# Substitutions in an antibody Fv designed against GrpE

The target was protein GrpE from the Parcubacteria group.

Target sequence: MDEPEIIEAELENGSPPDPIEKLNTLKEKLKAIEEEKKQYLEGWQRAKADLINSRRDEERKMSDWRGMIENQVILEFMPVLDSFEIALKHRHEPPMPEDSMRGFQLIYAQLLDTLRRLGVQPIKTKNEMFDPAFHEAIEEIETDAPSGRIIEEIQKGYRRGEVLLRPARVKVAK

Starting Fv, numbered sequentially along each chain: VH: EVQLQQSGAEVVRSGASVKLSCTASGFSFTRLVIHWVKQRPEKGLEWIGWILNEWLSKYVPKFQGKATMTADTSSNTAYLQLSSLTSEDTAVYYCNAWNLESEPTPAYWGQGTLVTVSA VL: DIVMTQSQKFMSTSVGDRVSITCKASQNVGTYVAWYQQKPGQSPKLMIYSASTRYTGVPDRFTGSGSGTDFTLTISNMQSEDLADYFCQQSYSSHTTFGAGTKLELK

In silico complex, binder last:
Amino acid sequence: MDEPEIIEAELENGSPPDPIEKLNTLKEKLKAIEEEKKQYLEGWQRAKADLINSRRDEERKMSDWRGMIENQVILEFMPVLDSFEIALKHRHEPPMPEDSMRGFQLIYAQLLDTLRRLGVQPIKTKNEMFDPAFHEAIEEIETDAPSGRIIEEIQKGYRRGEVLLRPARVKVAK
Amino acid sequence: EVQLQQSGAEVVRSGASVKLSCTASGFSFTRLVIHWVKQRPEKGLEWIGWILNEWLSKYVPKFQGKATMTADTSSNTAYLQLSSLTSEDTAVYYCNAWNLESEPTPAYWGQGTLVTVSA
Amino acid sequence: DIVMTQSQKFMSTSVGDRVSITCKASQNVGTYVAWYQQKPGQSPKLMIYSASTRYTGVPDRFTGSGSGTDFTLTISNMQSEDLADYFCQQSYSSHTTFGAGTKLELK
Repeated sequence: MDEPEIIEAELENGSPPDPIEKLNTLKEKLKAIEEEKKQYLEGWQRAKADLINSRRDEERKMSDWRGMIENQVILEFMPVLDSFEIALKHRHEPPMPEDSMRGFQLIYAQLLDTLRRLGVQPIKTKNEMFDPAFHEAIEEIETDAPSGRIIEEIQKGYRRGEVLLRPARVKVAK
Repeated sequence: EVQLQQSGAEVVRSGASVKLSCTASGFSFTRLVIHWVKQRPEKGLEWIGWILNEWLSKYVPKFQGKATMTADTSSNTAYLQLSSLTSEDTAVYYCNAWNLESEPTPAYWGQGTLVTVSA
Repeated sequence: DIVMTQSQKFMSTSVGDRVSITCKASQNVGTYVAWYQQKPGQSPKLMIYSASTRYTGVPDRFTGSGSGTDFTLTISNMQSEDLADYFCQQSYSSHTTFGAGTKLELK
């Protein structure tokens, strides 16, 4: 960190300096100081802009990081959702009592409400065409439906806003 | 009290498709299980399946491929689409609702929608 | 699937009579049985649930009984407004099923 140097005029050979020469020396010092001031101002403005940009970049990184962590935590719950769907759709022997079925349906509905509030949505598959951005084809089936039509959803997929949490696993028409 | 309003009667050609609607009011749609039931004269009542929200449904095997249940929670409406219609699909179709947050009480029924399939 | 059998499709009756409609389940369904009344051009209306509990607003002349496999809907002091089709339904399993119905007619 360089401090501005103040240069004082000295008596040369014991004589007072020429007034014109002294004035020119002071003009040169003033010009040098003004240039130094300009350089420090430009440097300060650059540092200020860098700080603003750096803070904005860090805020963006923190927001992205929070989103990634939230998505990872939500993903850990997907197997629980899968187990509920199996229990609710599976044929039981002996048959599940309707009171028990309603209890599982209620808990599932409450879980879905919580996921909705977090921005989680299931991937649409009913009456949809296969889209590799959202679906994973695990089997092609010969059928009368148009080629690429989703015939059956094997495992539900989920997204959160623009982020794919898990693709839907589907069977498609050949 | 849940109230169910079904769409109006349909006359459709054999081989076509039809989409029926059932709009719920009086309770949170996301807490209702909507059941669909087919009734033909002399054949009685046949359960088609249920749908919960927009995402989970279960069908009787007889109706898989014939029926597709969907829902739209923003409009509190459940839909039943019937494809490749034949004379056997001529029936009255009811929706009924079970409120998951009340005691296991009887389903609330819509007024029914007559579907007539012409040759 | 659990089959619900209503052995009589039609029953002739008169106002003031005592009428009993039977329903037999193909397996034990406990008390998870409901009874519905349906008049022409109308949707089914719940009368009895849990085999014997009257739904709100159902007259005392309607009585449900039974458990396991054998169930009965009894209408004492039959009224003209009670002429309808009556269906049993099991809700023991998640695949609910209905009886074929019993239609009450005037003698």

All structures and binding outcomes below were computed, and none was tested by experiment.

## Trial 1

VH Val33Gln + VH Leu52Trp replaced a valine that grazed target Gln105 and a leucine that lay against target Gln105 and Tyr108. In predicted binding, the variant underperformed its parent, the starting design. It could not be placed reliably on the target, although crowding of that helix by the larger side chains was one possible cause.

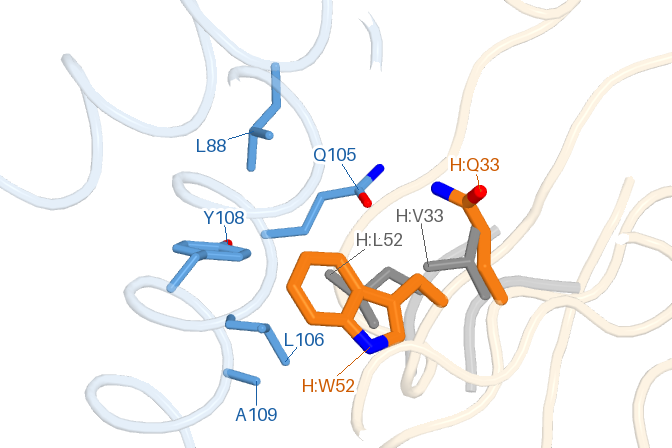
VH Val33Gln + VH Leu52Trp near target Gln105 and Tyr108, with old side chains gray, new ones orange and target residues blue. The close-ups each come from a single predicted structure, whose polar contacts are dashed; some don't hold up in repeat predictions, and the text doesn't count them.

## Trial 2

VH Leu56Val + VL Ser93Pro altered a leucine nestled among target Glu85, Leu88, Lys89 and Tyr108, and a serine resting on target Pro95. The pair hurt modelled binding. No dependable pose emerged; valine may have been too short for the site, or proline may have distorted CDR-L3.

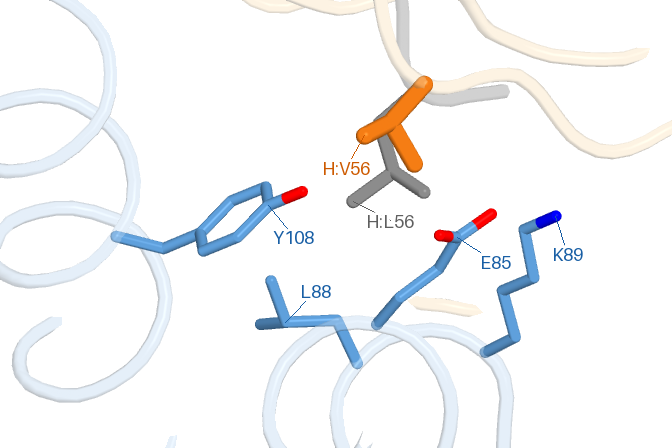
VH Leu56Val with target Glu85, Leu88, Lys89 and Tyr108.

## Trial 3

VH Thr30Val + VH Leu56Tyr changed the same leucine and a threonine that skimmed target Ala109, Asp113 and Arg116. With both introduced, predicted affinity fell. The binding geometry was uncertain, but an aromatic ring may have been too bulky for the space leucine occupied.

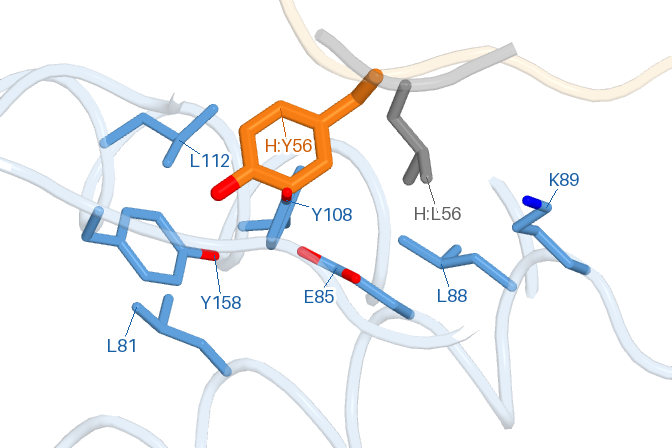
VH Leu56Tyr, overlaid on the parent's pose, with target Glu85, Leu88, Lys89 and Tyr108.

## Trial 4

VH Lys58Arg + VL Ser91Trp replaced a lysine lying against target Lys89 and a serine in marginal contact with target Glu98. Computed recognition of the target was poorer. Without a trustworthy pose the cause remained open, though tryptophan plausibly needed more room than the serine site offered.

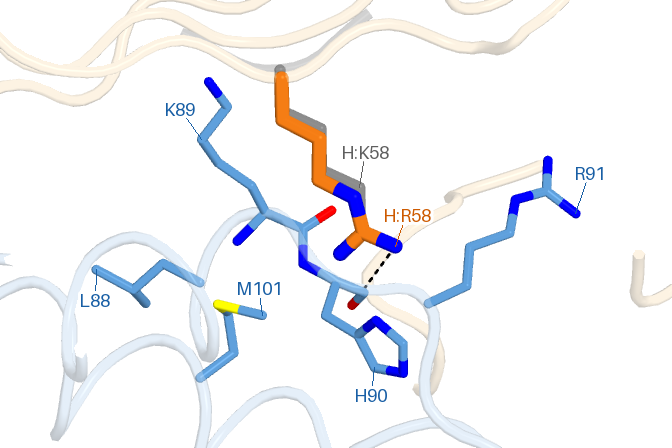
VH Lys58Arg with target Leu88, Lys89, His90 and Arg91.

## Trial 5

VH Trp98Tyr exchanged the CDR-H3 aromatic residue that leaned on target Arg102. Its predicted affinity came out ahead, and the variant became the parent. Tyrosine kept that contact and added a hydrogen bond to target Gln105, while VH Asn53 lost its bond to target Arg116 and VH Leu100 its packing against Arg102. A smaller ring with a hydroxyl probably suited this polar spot, although the new bond did not persist in later models.

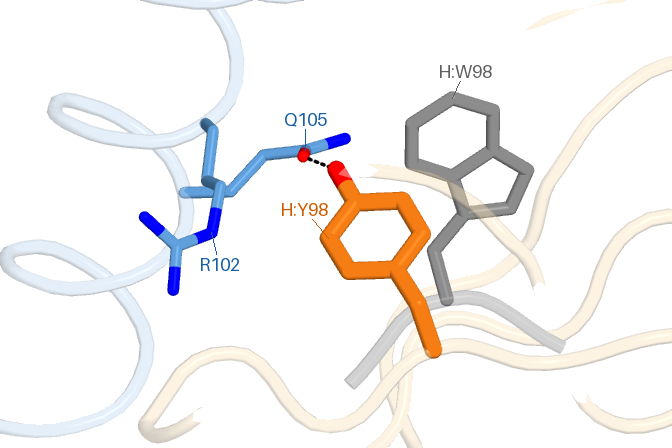
VH Trp98Tyr with target Arg102 and Gln105.

## Trial 6

VH Leu56Tyr + VH Leu100Gln replaced two leucines: the first sat by target Leu88 and Tyr108, and the second covered target Gln105 and Leu106 while its backbone bonded to Arg102. The variant was predicted to be far inferior to the parent. No reliable complex was obtained, but disturbing two hydrophobic contacts at once could explain so large a loss.

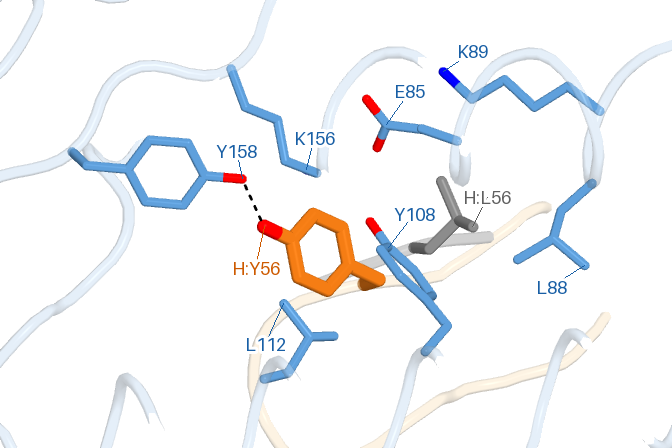
VH Leu56Tyr with target Glu85, Leu88, Lys89 and Tyr108.

## Trial 7

VH Leu56Ile + VL His95Tyr changed the leucine among target Glu85, Leu88, Lys89 and Tyr108, and a histidine with no lasting target contact. The variant outperformed the parent in modelled binding and replaced it. Isoleucine retained all four neighbors, and tyrosine reached target Arg91. VH Leu52 shifted from target Tyr108 toward Gln105 and Ala109, and VH Lys58 bonded to the target His90 backbone. Conserved aliphatic packing plus a new aromatic contact offered a likely explanation, but neither substitution was tested alone.

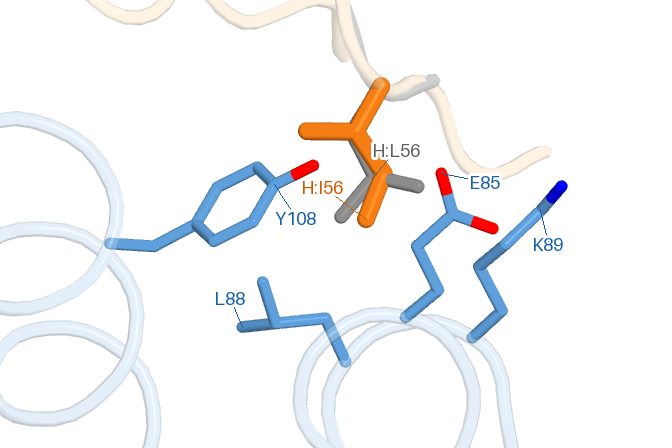
VH Leu56Ile with target Glu85, Leu88, Lys89 and Tyr108.

## Trial 8

VH Lys58Ser shortened the residue that touched target Lys89 and bonded to the target His90 backbone. It neither helped nor hurt predicted binding appreciably, and the parent was retained. Serine still met Lys89 but lacked the hydrogen bond, suggesting that the long cationic side chain was dispensable.

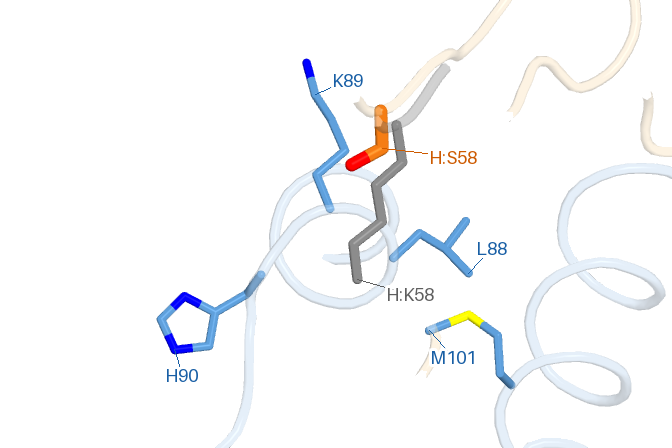
VH Lys58Ser with target Leu88, Lys89 and His90.

## Trial 9

VH Leu52Arg + VH Ile56Lys + VH Tyr98Trp altered the contacts with target Gln105 and Ala109, the site around target Leu88, and target Arg102, respectively. Expected affinity fell sharply. The variant had no well-defined pose. Beyond undoing trial 5, it put two positive charges at packing positions, where burial and repulsion from target Lys89 were probably costly.

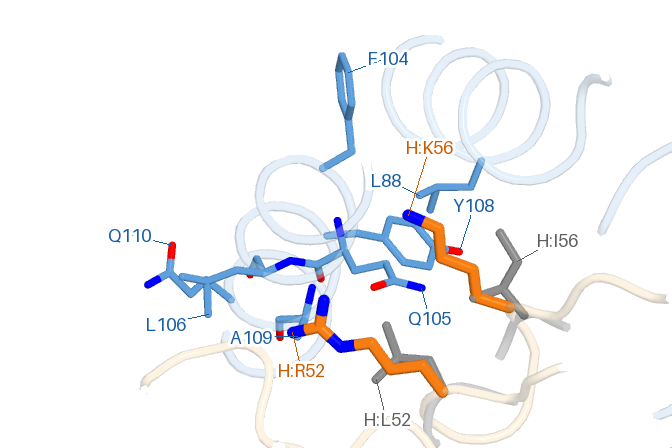
VH Leu52Arg + VH Ile56Lys, overlaid on the parent's pose, with target Leu88, Gln105, Tyr108 and Ala109.

## Trial 10

VH Ser57Glu + VH Leu100Gln replaced a serine hydrogen-bonded to target Lys126 and the leucine over target Gln105 and Leu106. Predicted recognition was poorer. Glutamate formed salt bridges with target Lys89 and Lys126, whereas glutamine kept only Leu106, and several VL contacts rearranged. The added ion pairs may not have repaid the loss of hydrophobic packing.

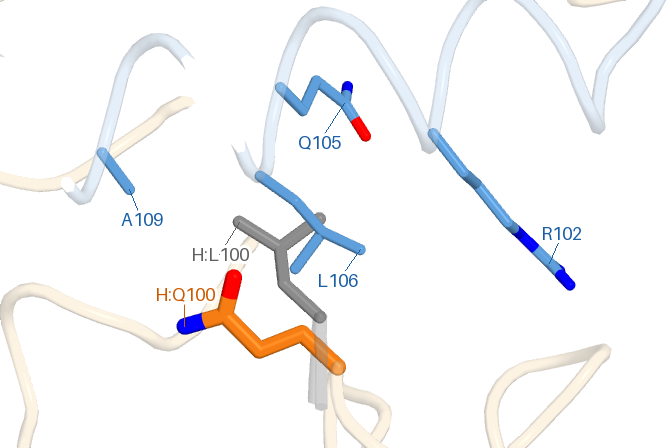
VH Leu100Gln with target Arg102, Gln105 and Leu106.

## Trial 11

VH Asn53His changed a residue that only brushed target Leu112 and Arg116. Its computed affinity came out about even with the parent, which was kept. Histidine packed against Leu112 and hydrogen-bonded to target Asp113; the contacts did not explain why this brought no gain.

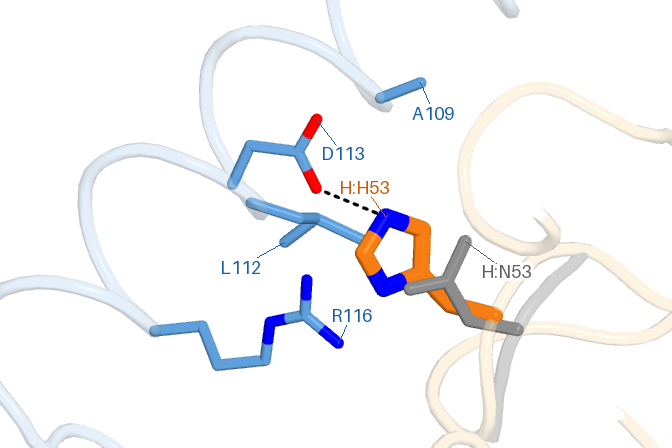
VH Asn53His with target Leu112, Asp113 and Arg116.

## Trial 12

VH Asn53Gln + VL Ser93Asp + VL Ser94Glu replaced that same asparagine, a serine against target Pro95, and a serine just reaching target Met96 and Met101. The variant was predicted to be superior and was carried forward. Glutamine lay against target Leu112 and bonded to Arg116, and aspartate formed a salt bridge with target Arg91. Glutamate bonded to the target His92 side chain and the His92 and Met96 backbones, and packed against His92 and Met101. Longer reach and complementary charge probably helped, though the three contributions could not be separated.

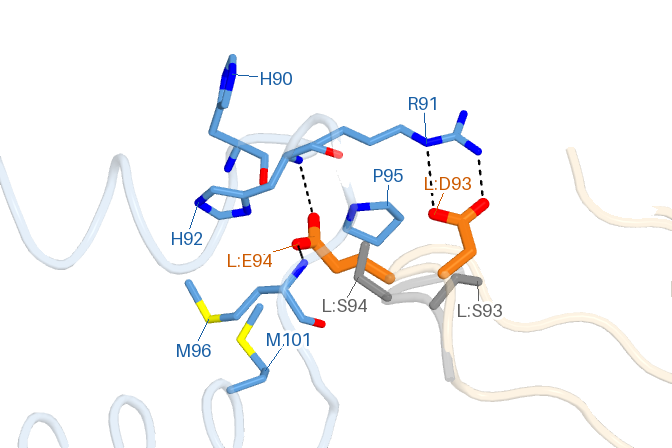
VL Ser93Asp + VL Ser94Glu with target Arg91, His92, Met96 and Met101.

## Trial 13

VH Lys58Ser + VL Thr96Tyr changed a lysine that touched target Lys89 and now bonded to the target Leu88 backbone, and a threonine without a stable target contact. In predicted binding the variant outperformed the parent and succeeded it. Serine kept Lys89 and tyrosine only grazed target Glu98, but VH Val33, VH Tyr98 and VL Tyr32 gained packing against target Gln105, Glu98 and Asp99, respectively, as a few other contacts lapsed. Since the serine had been neutral in an earlier parent, the tyrosine may have acted indirectly by settling neighboring loops.

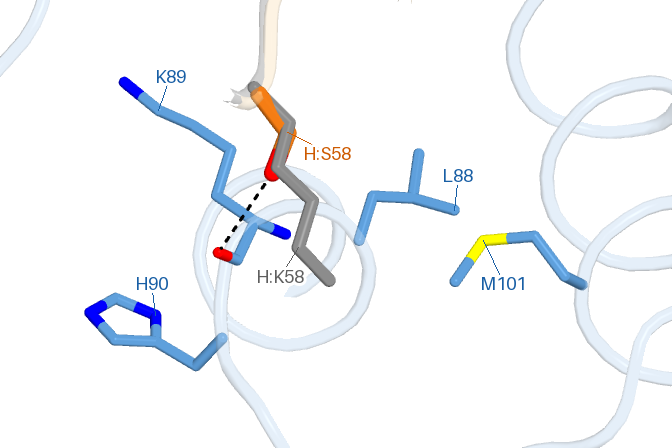
VH Lys58Ser with target Leu88, Lys89, His90 and Met101.

## Trial 14

VH Ile56Asn + VL Asp93Asn replaced the isoleucine among target Glu85, Leu88, Lys89 and Tyr108, and the aspartate paired with target Arg91. The combination hurt computed binding. VH Asn56 kept only Tyr108, and VL Asn93 traded the salt bridge for contact with target Pro95. Either loss could have outweighed the polar bonds gained elsewhere with target Asp113 and Arg116.

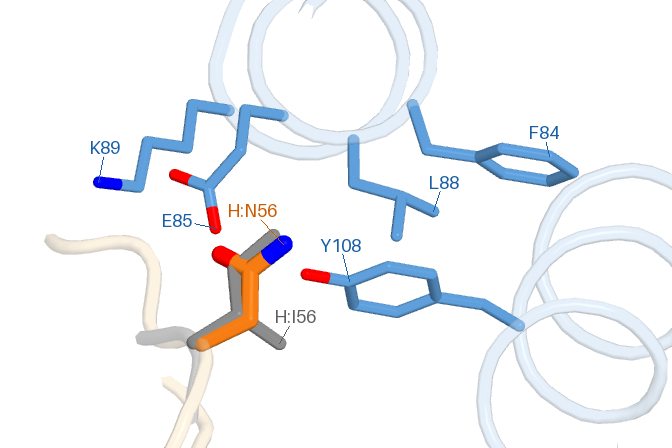
VH Ile56Asn with target Glu85, Leu88, Lys89 and Tyr108.

## Trial 15

VH Leu100Phe + VL Tyr32Ala altered the leucine against target Arg102, Gln105 and Leu106, and a tyrosine that covered target Pro97 and Asp99 and hydrogen-bonded to the latter. Predicted affinity fell. Phenylalanine exchanged Arg102 for target Ala109, while alanine scarcely reached target Glu98. Removal of the tyrosine was a plausible cause, but a cost from the bulkier phenylalanine was not excluded.

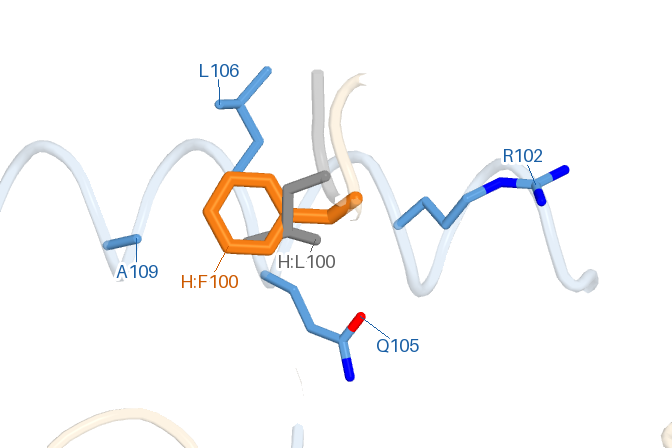
VH Leu100Phe with target Arg102, Gln105, Leu106 and Ala109.

## Trial 16

VH Pro104Glu replaced a proline in slight contact with target Arg102. Modelled recognition was essentially unchanged, and the parent was retained. The new residue bonded to Arg102 through its backbone and formed no salt bridge, so its charge apparently added little.

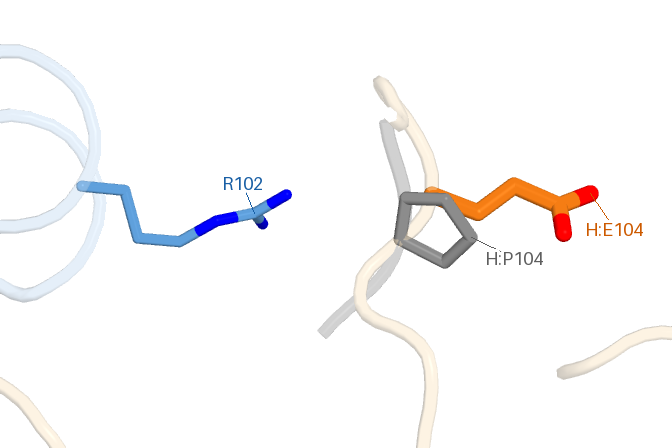
VH Pro104Glu with target Arg102.

## Final design and target preferences

The best design came from trial 13 and was predicted to bind far better than the starting Fv, with a confidently modelled interface. It carried Asn53Gln + Leu56Ile + Lys58Ser + Trp98Tyr in VH and Ser93Asp + Ser94Glu + His95Tyr + Thr96Tyr in VL.

Final sequence: VH: EVQLQQSGAEVVRSGASVKLSCTASGFSFTRLVIHWVKQRPEKGLEWIGWILQEWISSYVPKFQGKATMTADTSSNTAYLQLSSLTSEDTAVYYCNAYNLESEPTPAYWGQGTLVTVSA VL: DIVMTQSQKFMSTSVGDRVSITCKASQNVGTYVAWYQQKPGQSPKLMIYSASTRYTGVPDRFTGSGSGTDFTLTISNMQSEDLADYFCQQSYDEYYTFGAGTKLELK

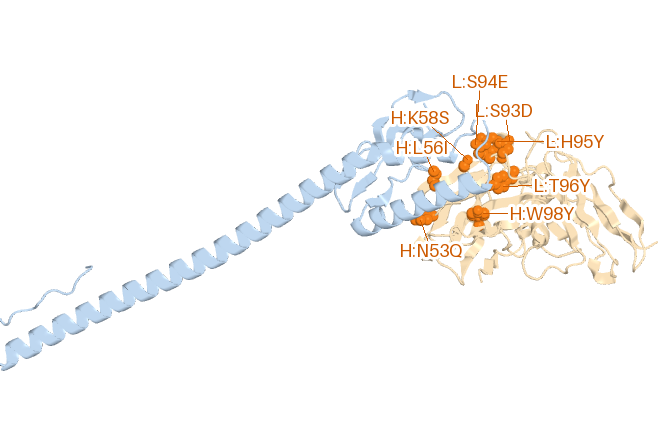
The final complex, with the target pale blue, the Fv pale orange and the substituted side chains as orange spheres.

Against the target helices, the predictions favored medium-sized aliphatic side chains: leucine at VH 52 by target Ala109, isoleucine or leucine at VH 56 by target Leu88 and Tyr108, and leucine at VH 100 by target Leu106. Tyrosine at VH 98, against target Arg102, was the only gain traced to a single substitution. VH Trp55, never varied, covered a broad patch around target Leu112 and Pro122.

Along the target loop from Arg91 toward Asp99, the favored designs had acidic residues at VL 93 and 94 and tyrosines at VL 32, 95 and 96. Elsewhere, glutamine at VH 53 reached target Arg116, and VH 58 and 104 tolerated the single changes tried.

The predictions disfavored variants with aromatic, charged or polar residues at the three aliphatic positions, valine at VH 56, tryptophan at VL 91 or alanine at VL 32, although each was tested only in combination. Extra hydrogen bonds and salt bridges did not by themselves ensure better predicted binding, and the favored designs added them while keeping their hydrophobic packing.